Engineer: The target is RsfS, the ribosomal silencing factor of Helcobacillus massiliensis, and the binder is a nanobody. What site does it face?

Analyst: The face of a beta sheet, with its neighboring loops and a helical stretch near the C-terminus. All structures and binding effects here are computed predictions rather than measurements.

Engineer: The target sequence is MSIPQESIDMARVAGQAATDRLAENVIALDVSEQLAITDIFVIASADSERQVSAVCNGIEQDMHKAGYKLKRREGESDARWILMDFTDIVVHVQHAEDREFYALDRLWRDAPVIDLQLDDGRPAHH

The starting nanobody, numbered sequentially rather than by an antibody scheme, is QVQLQESGGGLVQAGDSLRLSCAASGRISSDNPMGWFRQAPGKEREFVAASGWYAAYRDSVKGRFTISRNNAKNTVYLQMNSLKPEDTAVYYCVANTEGSSPFLIILSPNLYWGQGTQVTVSS

Structure prediction before any mutation:
Amino acid sequence: MSIPQESIDMARVAGQAATDRLAENVIALDVSEQLAITDIFVIASADSERQVSAVCNGIEQDMHKAGYKLKRREGESDARWILMDFTDIVVHVQHAEDREFYALDRLWRDAPVIDLQLDDGRPAHH
Amino acid sequence: QVQLQESGGGLVQAGDSLRLSCAASGRISSDNPMGWFRQAPGKEREFVAASGWYAAYRDSVKGRFTISRNNAKNTVYLQMNSLKPEDTAVYYCVANTEGSSPFLIILSPNLYWGQGTQVTVSS
């Protein structure tokens, strides 16, 4: 049985929020076959600690506006990474250097990719 | 600044059980997540289980493996039941000294690692 549509909807809001704030390599992975509670990882990267924080602030704002409850946000101390746990989905935004080091797509390379339906051509932004 | 000591590995037959232990010392809180990775010969390291404010498992071990923690001892345990030859690997204890989410074991680039303990399951 596929993951619930609400989880997909949440991931799309988070992914669009990251894209709106110019995050890089925004991807969503279906981990529901591998993990008991969480259905989707949404992973993004940014080129600086300040940008990691800005992306995550935007995600939190847009998810809140959509009515999705943030359970826990961690990683604030130096902002090399921030993890945002919404239970059904987990969002992880990290510095681009760390993403290459861990090769997260290699650890999860067989997980199906969720189509986030991102719109990066929004008229108000470049 | 964090030291992790695994124990409990060994040679067993398929269907047997083993319990791994990992004691943490140093600058680590009982709230910080701990967990396990494993690496079979010639394979990449792979996530097995993590304990934080809730437990997360690799699907292939769900229902057979149980992670638990004694916070007073900063010790994490991996109870491995119904072992299969495919579970043969070096099992590494890992910890993150930030946060409490089990996903900080999976997604964080900066983990502390133990030296590993060998688990061999013969058919």

The first round is W53->E in the binder's CDR2, where the tryptophan rests against target R72 and D85. Is that predicted to help or hurt?

Analyst: Help. E53 forms a salt bridge with R72, and an opposite charge probably suits that arginine better than a bulky ring. Elsewhere, binder E44 pairs with target R109, while binder Y54 loses its contacts with target I37 and D85. This becomes the baseline.

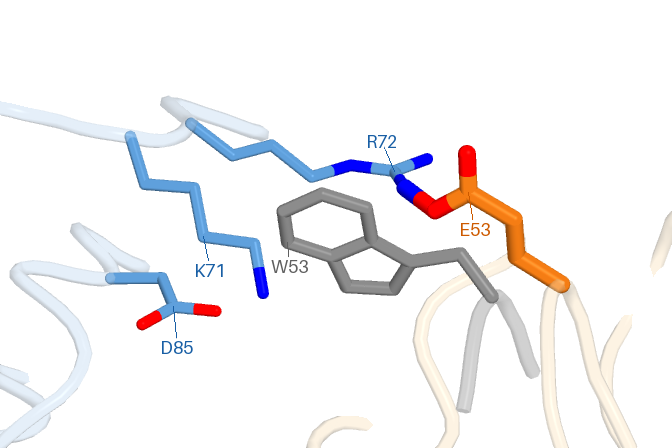
W53->E near target K71, R72 and D85, with the old side chain gray, the new one orange and target residues blue. Each close-up shows one of several predicted models, with close polar atoms joined by dashes; the discussion ignores those that don't recur across predictions.

Engineer: In CDR3, binder L107 touches target F41 and H92. Is it true that L107->V leaves predicted binding unaffected?

Analyst: No, it drops. Valine still reaches both residues, so the contacts alone don't explain it, though a shorter side chain may fill the space less snugly. Leucine stays.

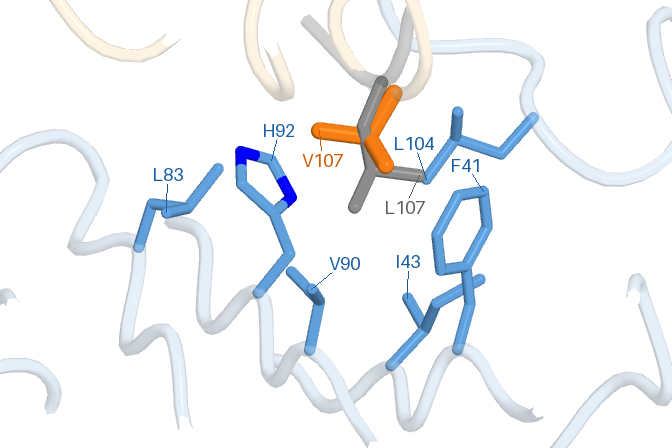
L107->V among target F41, L83, V90 and H92.

Engineer: Binder F103, also in CDR3, sits against target I37, T38, F41, L83 and V90. Tell me plainly whether F103->E helps or harms predicted binding.

Analyst: It harms it greatly. Glutamate keeps only F41 and V90, and binder D59 loses hold of target Q34. Pushing a charge into this mostly nonpolar pocket likely costs both packing and hydration. The substitution is dropped.

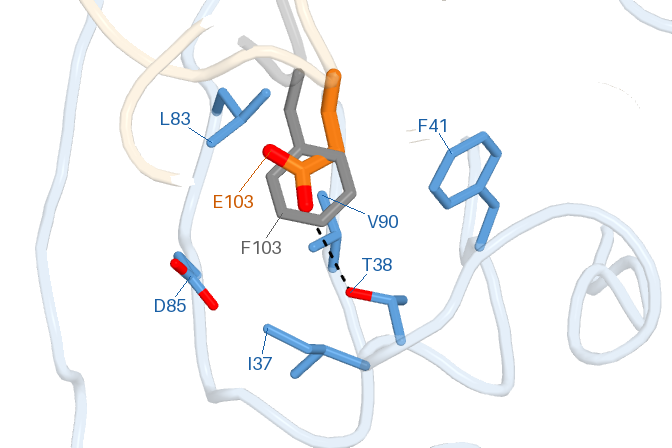
F103->E among target I37, T38, F41, L83 and V90.

Engineer: Would F103->I, putting another hydrophobic residue in that same pocket, be expected to help or hurt?

Analyst: Hurt. Isoleucine touches L83 and V90 but misses I37, T38 and F41. Hydrophobicity alone seems insufficient without the reach of a broad ring, so phenylalanine stays.

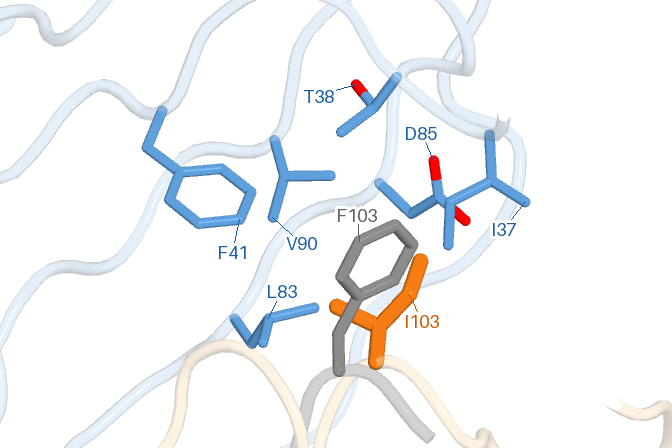
F103->I beside target I37, F41, L83 and V90.

Engineer: Binder S108 in CDR3 only grazes target H92 and Y102. Is modelled binding unaffected by S108->W?

Analyst: Yes, essentially. The tryptophan finds no lasting partner on the target, which is presumably why its extra surface buys nothing. The baseline stands.

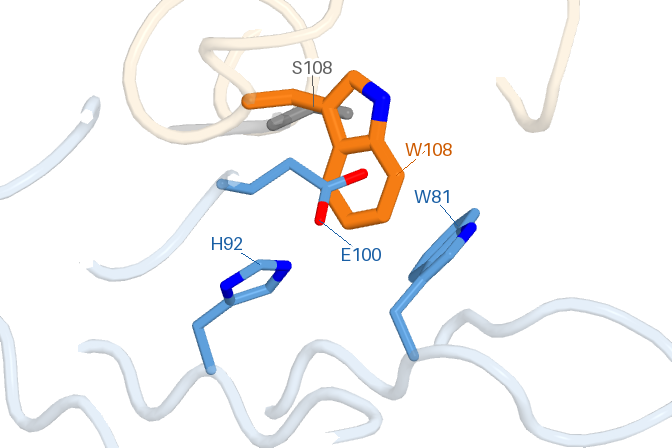
S108->W near target W81, H92 and E100.

Engineer: In CDR2, binder D59 lies along target Q34, L35 and A36, pairing backbone to backbone with Q34 and hydrogen-bonding to the A36 backbone. Plainly, does D59->N help or harm in the prediction?

Analyst: It helps. Asparagine keeps those bonds and adds one to the backbone of target E33, while binder L107 picks up target V90. An amide can donate hydrogen bonds, as a charged aspartate cannot, and removing a negative charge near E33 may also contribute. N59 joins E53 in the baseline.

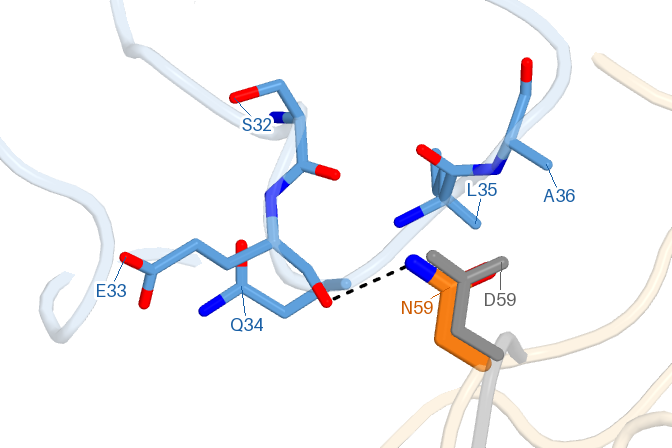
D59->N along target S32, E33, Q34, L35 and A36.

Engineer: Binder S100 in CDR3 bonds through its backbone to target E74. Would S100->L help or hurt the predicted interaction?

Analyst: Neither, really. The backbone bond survives and leucine adds no contact, suggesting that the main chain does the work here. Serine stays.

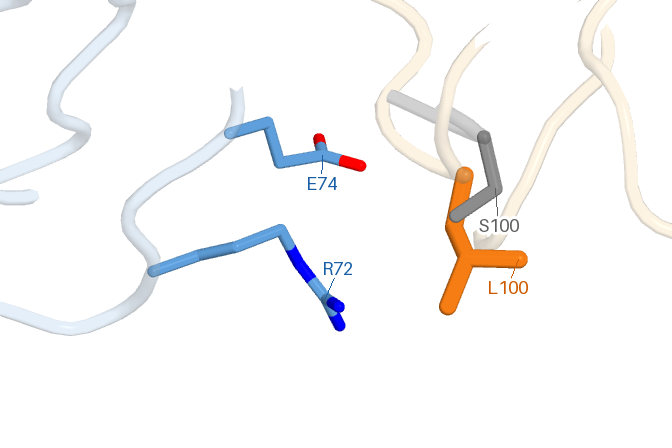
S100->L near target R72 and E74.

Engineer: Binder N59 now bonds to the backbone of target E33, Q34 and A36. Is it true that N59->Y leaves predicted binding unchanged?

Analyst: No, it falls. Tyrosine lies against the loop from E33 to A36 and keeps the main-chain pairing with Q34, but the bonds to E33 and A36 vanish. Added packing apparently can't replace a small polar group fitted to exposed backbone. Asparagine stays.

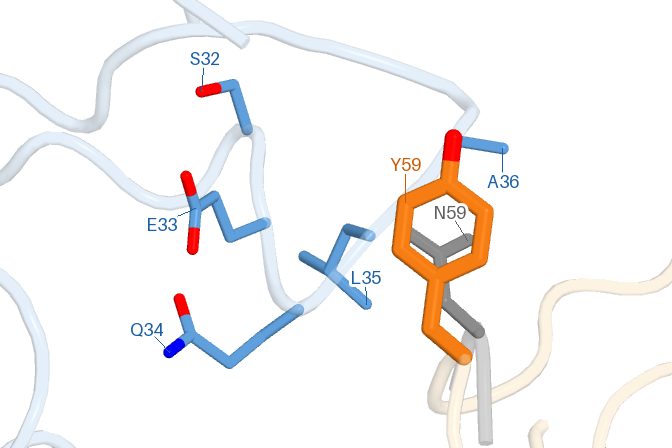
N59->Y along the target loop from S32 to A36.

Engineer: Next come E53->Y and E98->F together. Binder E53 has its salt bridge to target R72. Binder E98, in CDR3, touches target W81 and E76, bonding to the E76 backbone despite their like charges. Does the pair help or harm modelled binding?

Analyst: It harms it. Y53 merely leans on R72, and F98 keeps only W81. The lost salt bridge is a plausible cause, given the first round, but the effects can't be separated. Neither is kept.

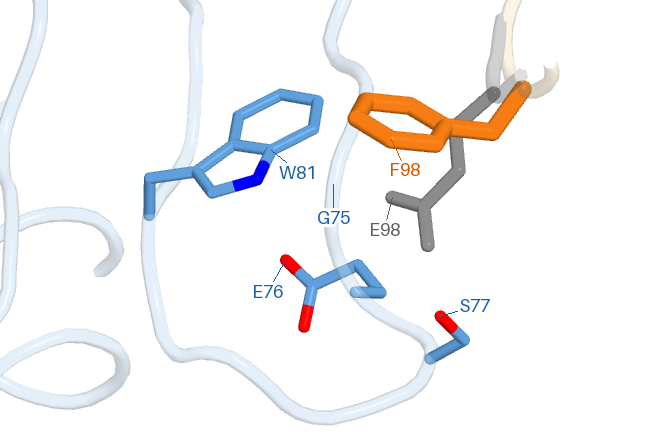
E98->F near target G75, E76, S77 and W81.

Engineer: Binder S101 in CDR3 also makes a backbone bond to target E74. Should we expect S101->F to help or hurt?

Analyst: Hurt. The bond remains and the ring gains target R72, E74, L83 and D85, but binder L104 loses target E74 and binder L107 loses target V90. The ring may crowd its own loop and shield charged groups from water. Serine stays.

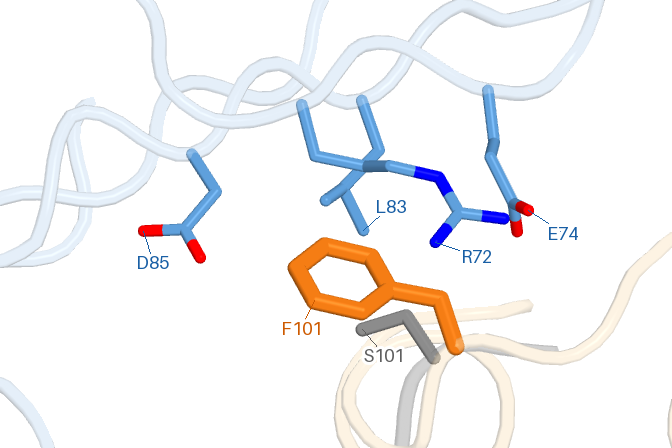
S101->F among target R72, E74, L83 and D85.

Engineer: Binder I106 in CDR3 nestles against target L35, F41 and W108. Would I106->Y leave predicted binding unaffected?

Analyst: No, it drops sharply. Tyrosine touches the same residues, so the contacts don't account for the loss. Perhaps this nonpolar recess can't comfortably take a larger ring with a hydroxyl. Isoleucine stays.

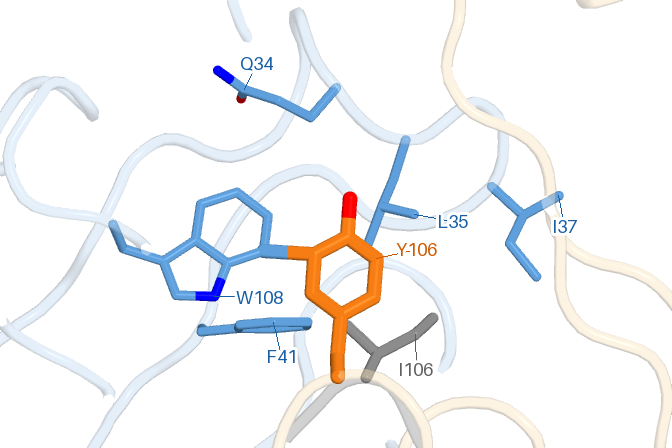
I106->Y among target L35, F41 and W108.

Engineer: Binder Y57 in CDR2 just brushes target Q34 and L35. Tell me plainly whether Y57->K helps or harms in the model.

Analyst: Neither, really. Lysine is equally distant from them, so this side chain probably contributes little to the interface. The baseline is unchanged.

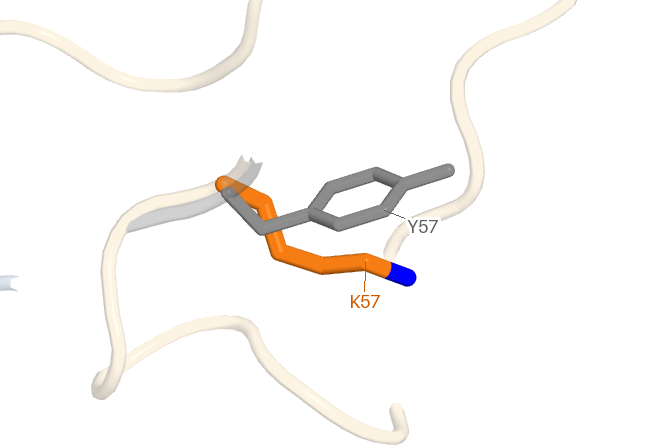
Y57->K, with no target residue close enough to be drawn.

Engineer: In the current baseline, binder F103 contacts target I37, T38, F41, L83, D85 and V90. Is F103->Y predicted to help or hurt?

Analyst: Neither. Tyrosine keeps all of them and adds a hydrogen bond to the I37 backbone. The ring seems to be what matters, and the bond may only repay the cost of taking the hydroxyl out of water. F103 remains.

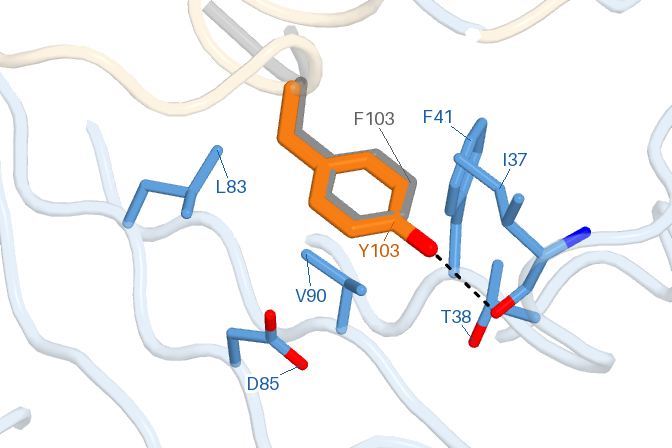
F103->Y among target I37, T38, F41, L83, D85 and V90.

Engineer: Binder A56 in CDR2 touches target I37, and binder P109 in CDR3 skims target H92 and Q94. Is predicted binding unaffected by A56->I with P109->D?

Analyst: No, it weakens. I56 has no stable contact, and D109 bonds to the backbone of target E100 while sitting close to its negative charge. Repulsion, the loss of proline's rigidity or a poor fit for isoleucine could each be responsible. Both are dropped.

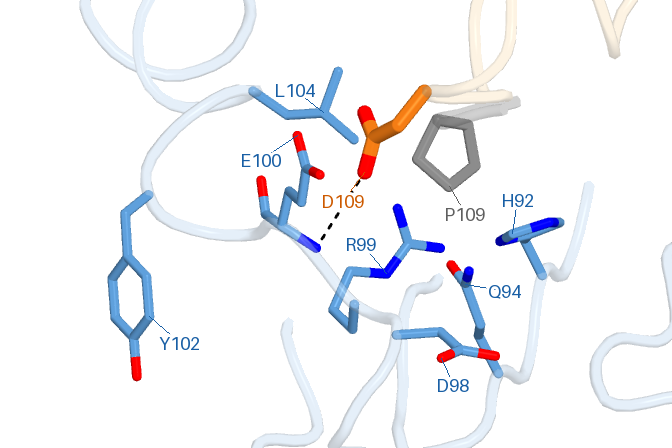
P109->D near target H92, Q94, E100 and Y102.

Engineer: Now Y54->W with E98->H. Binder Y54 in CDR2 has only glancing contact with target I37 and D85, while binder E98 still meets target E76 and W81. Plainly, is that a predicted help or harm?

Analyst: Neither, really. W54 stays marginal, now grazing target R72 too. H98 keeps W81 but loses both the bond to E76 and the charge clash with it, which may cancel, though neither substitution is isolated. The baseline holds.

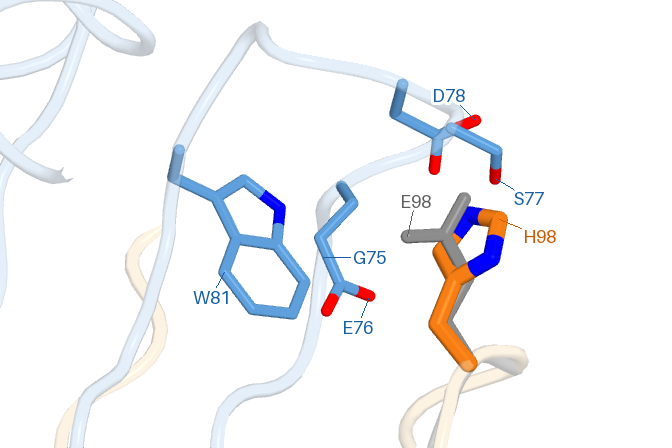
E98->H near target G75, E76, S77 and W81.

Engineer: Back at binder S100, with its backbone bond to target E74, would S100->Q help or hurt modelled binding?

Analyst: Neither. Glutamine preserves that bond and adds nothing, just as leucine does, again pointing to a main-chain role. Serine stays.

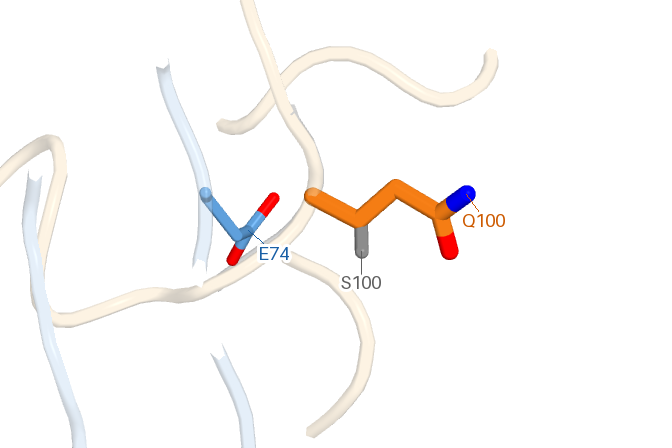
S100->Q beside target E74.

Engineer: Binder F103 still fills the pocket lined by target I37, F41, L83 and V90. Is it true that F103->Q makes no predicted difference?

Analyst: No, binding is expected to drop. Glutamine hydrogen-bonds to target T38 and keeps L83 and V90, but loses I37, F41 and D85. As with the other nonaromatic replacements, the missing ring is the likely cost. It isn't kept.

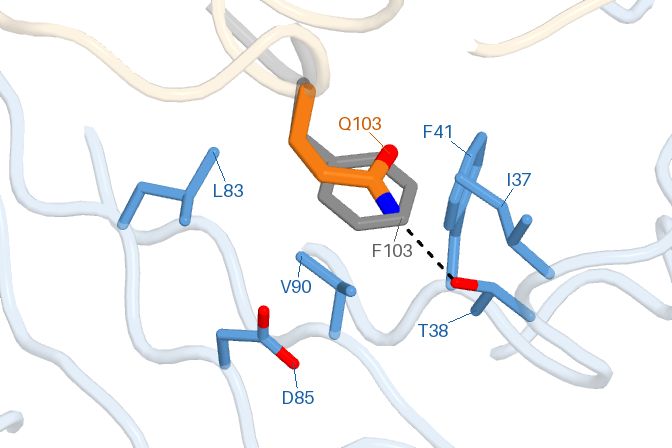
F103->Q among target I37, T38, F41, L83 and V90.

Engineer: In CDR3, binder N96 hardly reaches target W81, while binder L104 rests on target E74, W81 and L83. Does N96->Q with L104->M help or harm predicted binding?

Analyst: It helps. Q96 remains peripheral, and M104 keeps E74 and W81 while trading L83 for G75. Binder S101 gains another hydrogen bond to target E74, binder L107 gains a backbone bond to target H92 but loses V90, and binder P109 reaches W81. Flexible methionine may let the loop settle better, but neither substitution can take the credit alone. Both are kept.

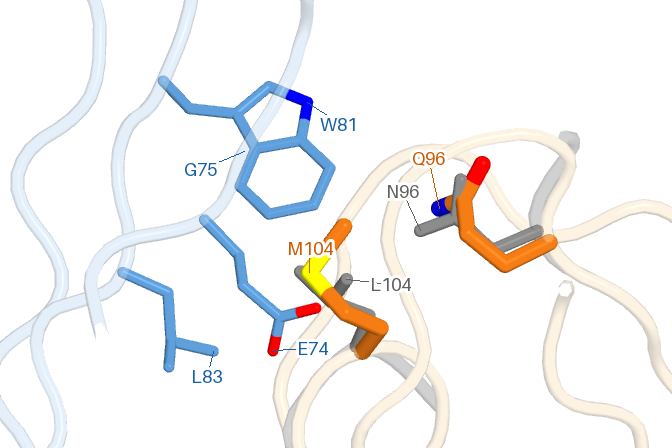
L104->M and N96->Q near target E74, G75, W81 and L83.

Engineer: Which design comes out best overall?

Analyst: The one carrying W53->E, D59->N, N96->Q and L104->M. It is predicted to bind far better than the start, with a confidently modelled interface. Its sequence is QVQLQESGGGLVQAGDSLRLSCAASGRISSDNPMGWFRQAPGKEREFVAASGEYAAYRNSVKGRFTISRNNAKNTVYLQMNSLKPEDTAVYYCVAQTEGSSPFMIILSPNLYWGQGTQVTVSS

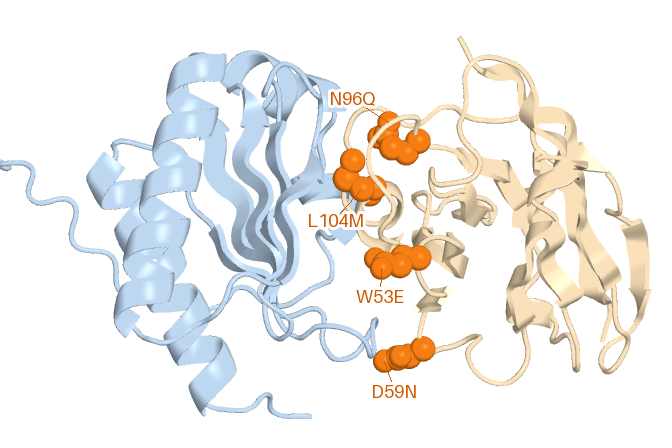
The whole final complex, with the target pale blue, the binder pale orange and the side chains that differ from the start as orange spheres.

Engineer: So what does this target want from a binder?

Analyst: The predictions favor a well-fitted hydrophobic CDR3 on the sheet. Binder position 103 needs an aromatic ring, phenylalanine or tyrosine, over target I37, F41, L83 and V90. Isoleucine suits 106 against target F41 and W108, and leucine suits 107 against target F41 and H92. Methionine at 104 lies on target W81, with its support coming only in combination with Q96.

Around that core, they favor matched polar groups: glutamate at binder 53 for target R72, asparagine at 59 for the backbone from target S32 to A36, and small serine at 101 beside target E74. Framework E44, never varied, pairs with target R106 and R109 in the final model. Binder positions 57, 100 and 108 tolerate the replacements tried but gain nothing.

The predictions argue against a nonaromatic residue at binder 103, especially an acid, against shortening 107 to valine, and against bulky rings at 59, 101 and above all 106. On this surface, touching more residues does not by itself improve predicted binding.